# Side-chain swaps in a minibinder against a DUF3800 protein

The target is a DUF3800 domain-containing protein from Streptosporangiaceae: MILPFSAYVDESMVLARSVYLLAAVLVAPHQADRYRAELRALLLRRQPRLHWRDENDKRRTQLVEAIAALRPSGIVVAGSRLDPKRQERARRKCMQCLLWELGDHHVVDVVFERRDRELDQRDHELAVALKGRHSIPPRLQLSWCDPKSEPLLWLPDIIAGAKSLAERGDDRFWSQLEVNMLVHSVEIR

The starting minibinder has 94 residues: MIYVEPAEDPELAAEIAETNGARSQFPTGFELNILAMVVAYSIDEEVPADVYARFLRRNPRIRDDPEKRAAFDAYYEKLLEINRALRARKEAAR

Predicted starting complex, target first:
Amino acid sequence: MILPFSAYVDESMVLARSVYLLAAVLVAPHQADRYRAELRALLLRRQPRLHWRDENDKRRTQLVEAIAALRPSGIVVAGSRLDPKRQERARRKCMQCLLWELGDHHVVDVVFERRDRELDQRDHELAVALKGRHSIPPRLQLSWCDPKSEPLLWLPDIIAGAKSLAERGDDRFWSQLEVNMLVHSVEIR
Amino acid sequence: MIYVEPAEDPELAAEIAETNGARSQFPTGFELNILAMVVAYSIDEEVPADVYARFLRRNPRIRDDPEKRAAFDAYYEKLLEINRALRARKEAAR
């Protein structure tokens, strides 16, 4: 039996650059509670979660420095030539790459932010198809959580945000996080 | 990253910090971090026999350079020492 990882996944899009992103953070069982405690300690008063889109540059600097100090291991799939009218197709293509990589690195649980029930069902159906083709291990399971109740989902949110900004030419934040990141480029078209 | 609370075991925490710092000798952060976690944290199961060979196969610039290979082998031995210490700590807490 190999030490099982969990992965926490978030998406981002850079429509101006036709880029779709999936960011996954791999967490060993022994890291999970410590990471959750560290992430909760970064919350401002009355803030229900960390969310890159809601933060100014001063907060982004503080969050990235704290998260970089954890040295999180992650995989980022960057899909090029995103068609903004076909976002679920982009997701399916990038998810296929991501799930293969996660399975290859001993991930058994892949946790996403909960979306619409129909959209989450599409993620589930993709995983079933990939298992049927033997592209990912049969024990790899997907689940969906409210980010307010799972701080580990804040990690890929911040990482995806930093990578999105880097795609626009500003790598101030990504450069601090990238040392432990594996980036895969995929052409979506 | 490998971690133990310093107040609980300051000697082990210092060894972990030194081992984490030695990672800067190597160009591959992601694969090295995964290796470190797998080796150190396999306390309920055996360290996988193939993890050492797999890492070197994927990192020929380390494998094939005698100086880098020696540094990696020393680093890997430190990870095994940390694993043994974490196992001993778990046994003592039983």

The site on the target spans strand residues F5, L26, S73, G74, I75, M181 and L182. Around them lie the N-terminal segment, helix residues such as H30, Q31, R34, D104 and H105, and loop residues such as R71 and N180.

All structures and changes in binding here come from computation, not experiment. Each round makes swaps in the parent sequence, the best binder so far.

## 1. N20→D

What does an acid at position 20 of binder helix 1 do?

N20→D is superior by the score. The asparagine has no lasting partner, whereas the aspartate forms a salt bridge with target R71. Adding a complementary charge with little change in size probably explains the gain. D20 enters the parent sequence.

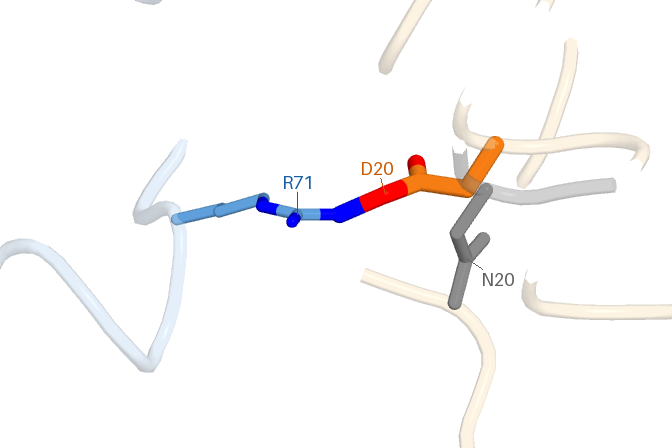
N20→D beside target R71, with the old side chain gray, the new one orange and target residues blue. These views use one predicted model apiece and draw its polar contacts as dashes; the description keeps to bonds found in a majority of the models.

## 2. M1→W/Y3→D

How does the binder fare with tryptophan and aspartate in its opening loop?

M1→W/Y3→D scores about level with the parent sequence, which stays. Binder M1 rests against target R71 and makes a backbone hydrogen bond to target Q31, while W1 only grazes the surface. D3 keeps the tyrosine's contact with target R34 and adds a salt bridge, so gains and losses may cancel.

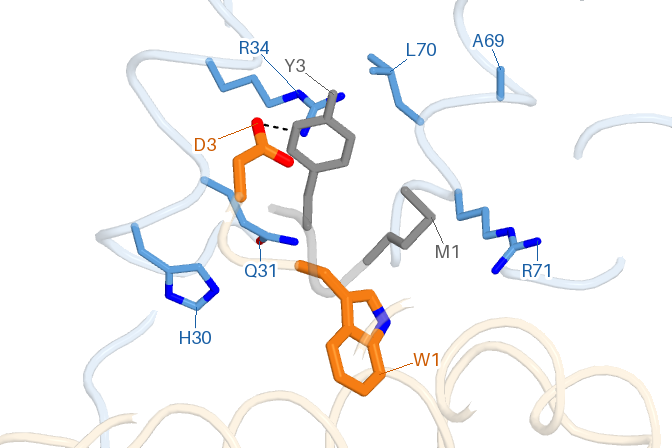
M1→W/Y3→D with target H30, Q31, R34 and R71.

## 3. Y3→Q/F30→D

What happens when two binder aromatics give way to smaller polar residues?

By the score, Y3→Q/F30→D is far inferior, and it is dropped. No reliable bound arrangement emerges. In the parent sequence, Y3 meets target R34, and F30 in helix 2 lies against target L26, S73, G74, I75, H105 and L182. Burying a charge on that largely nonpolar patch is probably costly, though the swaps are not tested separately.

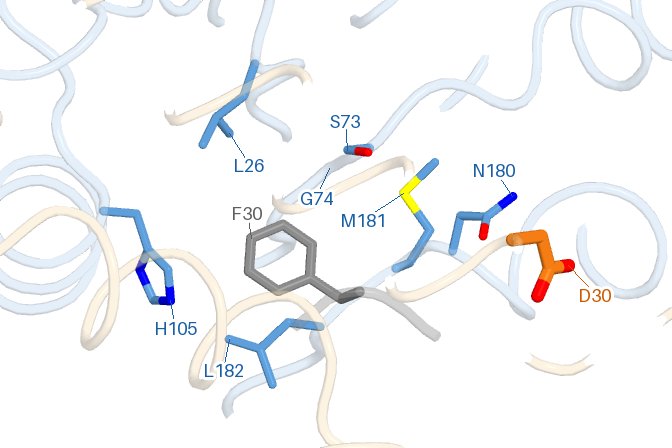
F30→D laid onto the earlier pose, among target residues including L26, H105 and L182.

## 4. D20→N/Y41→N

How does asparagine serve at binder positions 20 and 41?

D20→N/Y41→N proves far inferior by the score. N20 gives up the salt bridge to target R71, undoing round 1. In helix 2, Y41 reaches target H30 and Q31, but the shorter N41 reaches only H30. Both losses plausibly contribute, and neither swap is kept.

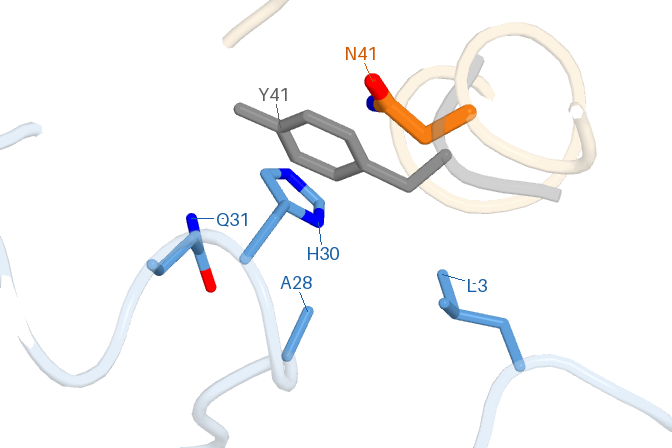
Y41→N with target L3, A28, H30 and Q31.

## 5. V38→I

Does one more carbon at position 38 of binder helix 2 matter?

V38→I leaves the score essentially unchanged, so valine stays. Valine touches target F5, and isoleucine extends to target I2 and H106 as well. Either branched side chain appears to fit, and the wider contact brings no predicted advantage.

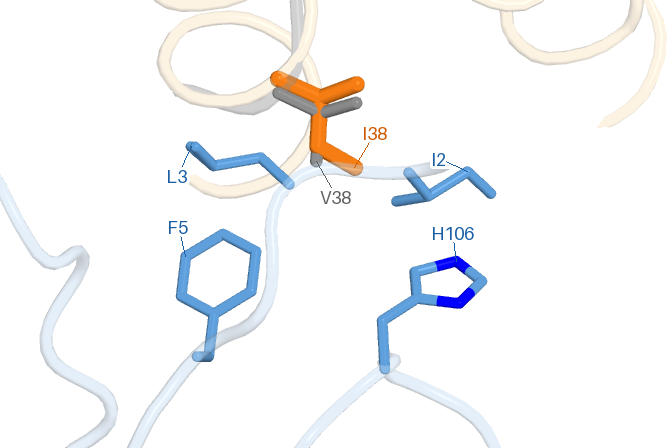
V38→I with target I2, L3, F5 and H106.

## 6. Y41→E

What follows when glutamate replaces the binder's Y41?

The score rates Y41→E inferior, and tyrosine remains. Glutamate keeps contact with target H30 and hydrogen-bonds to it, but loses target Q31. Even a new salt bridge between binder R58 and target E101 does not compensate. As in round 4, the broad ring seems to suit this surface better than a smaller polar group.

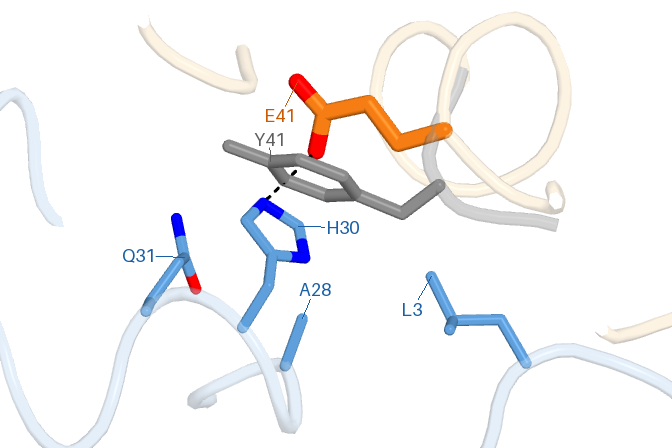
Y41→E beside target L3, A28, H30 and Q31.

## 7. N33→V/D44→S

What comes of valine in binder helix 2 together with serine in the following loop?

N33→V/D44→S is far inferior by the score and is discarded. The variant cannot be placed on the target with confidence. In the parent sequence, N33 hydrogen-bonds to target S73 and N180, while D44 merely brushes target H30. Valine's side chain cannot make such bonds, so it is the likelier cause, though unproven.

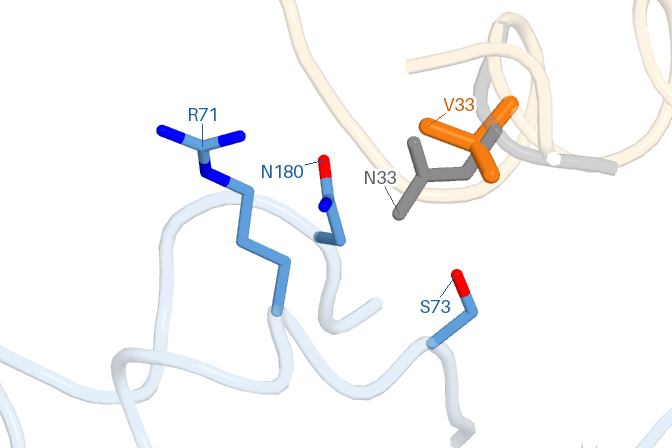
N33→V with target R71, S73 and N180.

## 8. F30→Q/E31→N

How do neighboring amides perform in binder helix 2?

F30→Q/E31→N comes out far inferior by the score and is not kept. Q30 touches only target M181 in place of the ring's whole patch, and binder I34 moves from target F5 to I75. Position 31 makes only a glancing contact before and after, which suggests that losing the ring matters more.

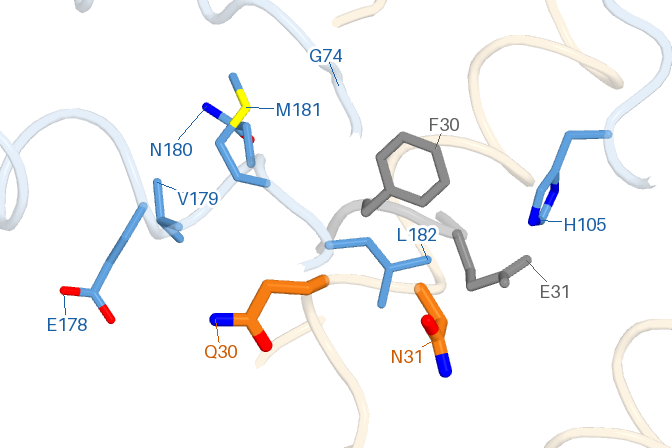
F30→Q/E31→N near target G74, H105, N180, M181 and L182.

## 9. M37→L

What is the effect of trading methionine for leucine in binder helix 2?

M37→L is superior by the score and joins D20 in the parent sequence. Leucine keeps the contact with target F5 and adds target Q31. Methionine also reaches that glutamine in the starting model, so the benefit may owe more to leucine's branched, less flexible shape.

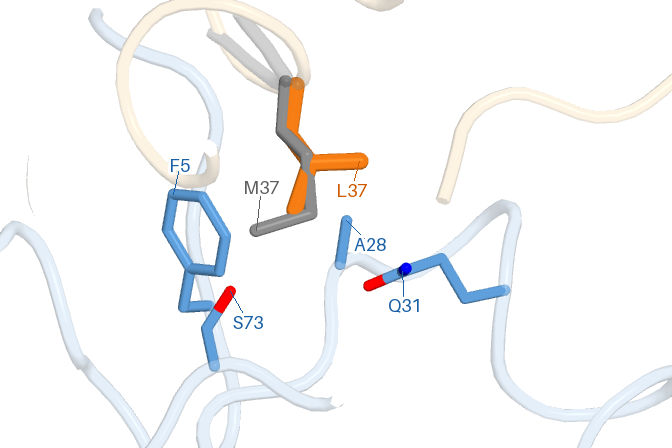
M37→L with target F5, A28, Q31 and S73.

## 10. G21→A

What does a methyl group at position 21 of binder helix 1 change?

Judged by the score, G21→A is inferior, so glycine stays. Neither residue holds a contact with the target, and alanine usually favors helices. A backbone hydrogen bond from binder M1 to target Y35 disappears, but the local contacts do not explain the result.

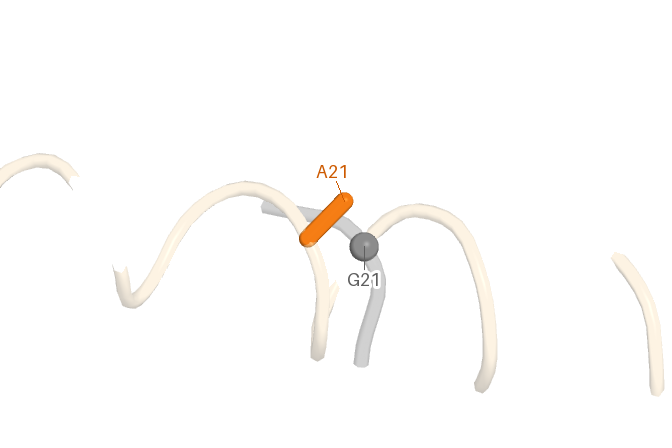
G21→A, with no target residue near enough to draw.

## 11. I43→L

Does the branch point matter at position 43, in the binder loop after helix 2?

I43→L roughly ties with the parent sequence and is not adopted. Both isomers only skim target H30, which may be why their shape counts for little. Binder E45 gains a hydrogen bond to the backbone of target M1 without evident benefit.

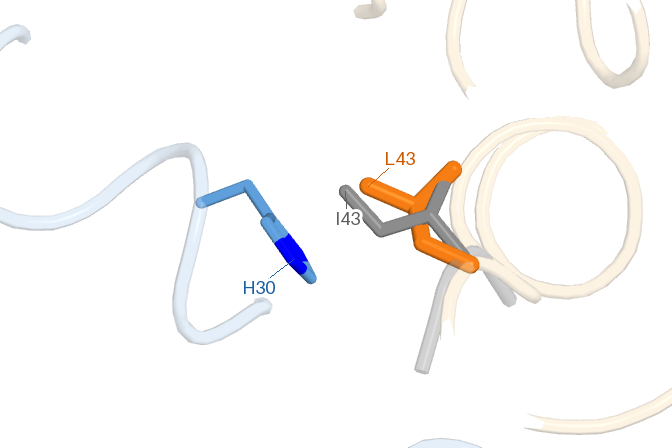
I43→L beside target H30.

## 12. F30→D/E31→D

How does binder helix 2 respond to a pair of aspartates?

The score marks F30→D/E31→D as far inferior, and the pair is rejected. D30 has no stable contact, D31 meets target H105, and the binder shifts. Its N33 loses the hydrogen bond to target S73, and its I34 and L37 leave target F5 and Q31 respectively. Alongside rounds 3 and 8, this suggests that F30 anchors the helix, although it is never swapped alone.

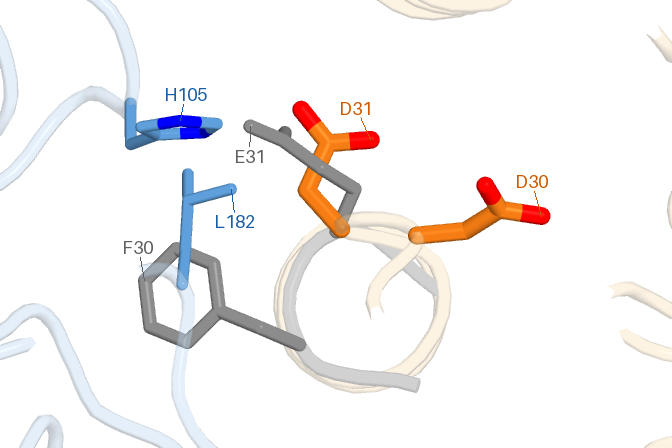
F30→D/E31→D with target H105 and L182, the old binder laid onto the new pose.

## 13. V4→I

What does a larger side chain do at position 4 of the binder's opening loop?

V4→I makes no real difference to the score, and valine is retained. Neither residue engages the target steadily. Binder Y3 gains a hydrogen bond and binder E5 a salt bridge, both with target R34, but these apparently add little.

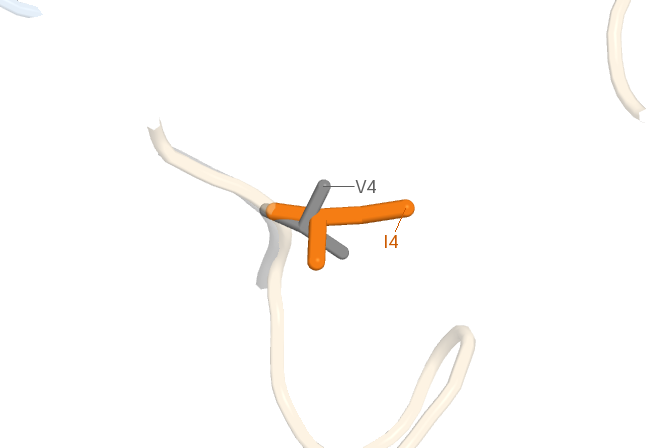
V4→I, with no target residue within drawing range.

## 14. R23→K

How does lysine compare with arginine in binder helix 1?

R23→K is about equal by the score and is not carried forward. R23 lies against target R71, bringing positive charges together. Lysine loses that contact but keeps the charge, so any relief from repulsion may be offset by lost packing.

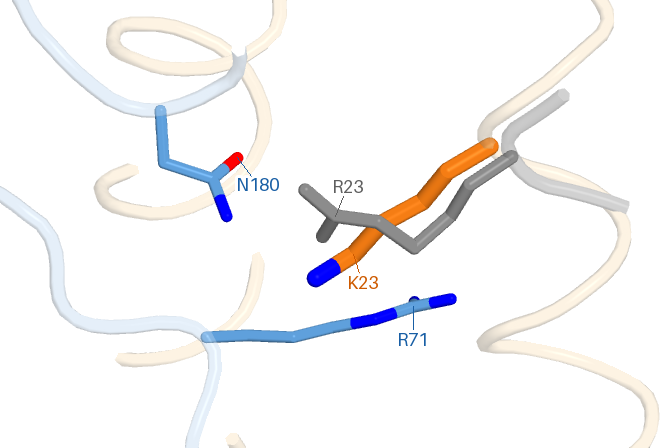
R23→K with target R71 and N180.

## 15. R23→Q/E45→M

What results when two charged binder residues become neutral?

By the score, R23→Q/E45→M is superior, and both swaps enter the parent sequence. Q23 has no lasting contact but removes the positive charge beside target R71. In the loop after helix 2, M45 settles against target M1, I2 and L3, nonpolar residues that glutamate hardly reaches. Less repulsion, better packing or both could be responsible.

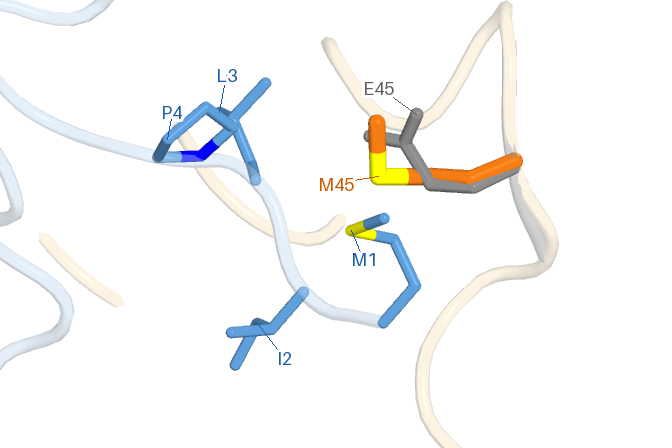
E45→M with target M1, I2, L3 and P4.

## 16. E31→Q

Does charge matter at position 31 of binder helix 2?

With E31→Q the score holds about steady, and glutamate stays. Acid and amide both hydrogen-bond to target H105, so that contact does not seem to need a charge.

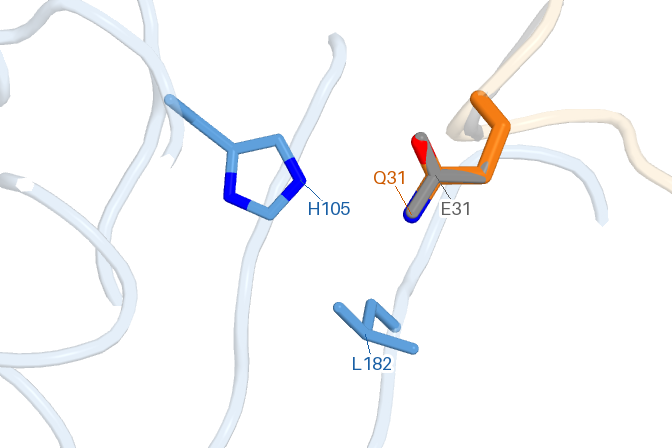
E31→Q beside target H105 and L182.

## 17. N33→L/Y41→F

What happens when binder helix 2 sheds an amide and a hydroxyl?

N33→L/Y41→F is far inferior by the score and is set aside. The prediction yields no trustworthy complex. In the parent sequence, N33 hydrogen-bonds to target S73 and the backbone of target R71, while Y41 lies against target L3 and H30. Phenylalanine preserves the ring, so suspicion falls on the lost amide, as in round 7, but neither round isolates it.

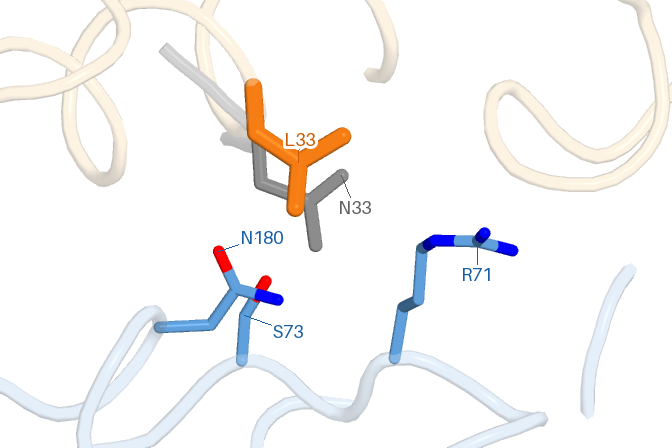
N33→L with target R71, S73 and N180.

## The resulting design and what the target wants

The best design carries N20→D/R23→Q/M37→L/E45→M. It is far superior to the start by the score, and its interface is predicted with confidence.

Its sequence is: MIYVEPAEDPELAAEIAETDGAQSQFPTGFELNILALVVAYSIDMEVPADVYARFLRRNPRIRDDPEKRAAFDAYYEKLLEINRALRARKEAAR

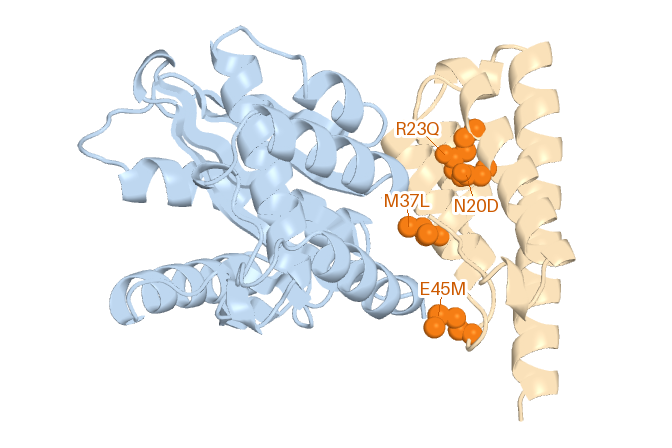
The final complex, with the target pale blue, the binder pale orange and side chains that differ from the start as orange spheres.

The predictions favor an interface built on binder helix 2. It offers an aromatic F30 to the patch around target I75, H105 and L182, and a small amide, N33, to target S73 and the R71 backbone. Aliphatic binder residues I34, L37 and V38 gather around target F5, with leucine preferred to methionine at 37. The ring of binder Y41 covers target L3 and H30.

Around this core, the predictions favor matching the local chemistry. An acid at binder position 20 pairs with target R71, and a neutral Q23 is favored in combination with a nonpolar M45 against the target's N-terminus. Binder R54 and R58 in helix 3 form modelled salt bridges with target D104, though no round tests them.

The changes to avoid are polar or acidic replacements for binder F30 and aliphatic ones for N33, both inferred from paired swaps, along with smaller polar residues at 41 and alanine at 21. The conservative swaps tried at binder positions 4, 31, 38 and 43 leave predicted binding much the same, even where they add contacts.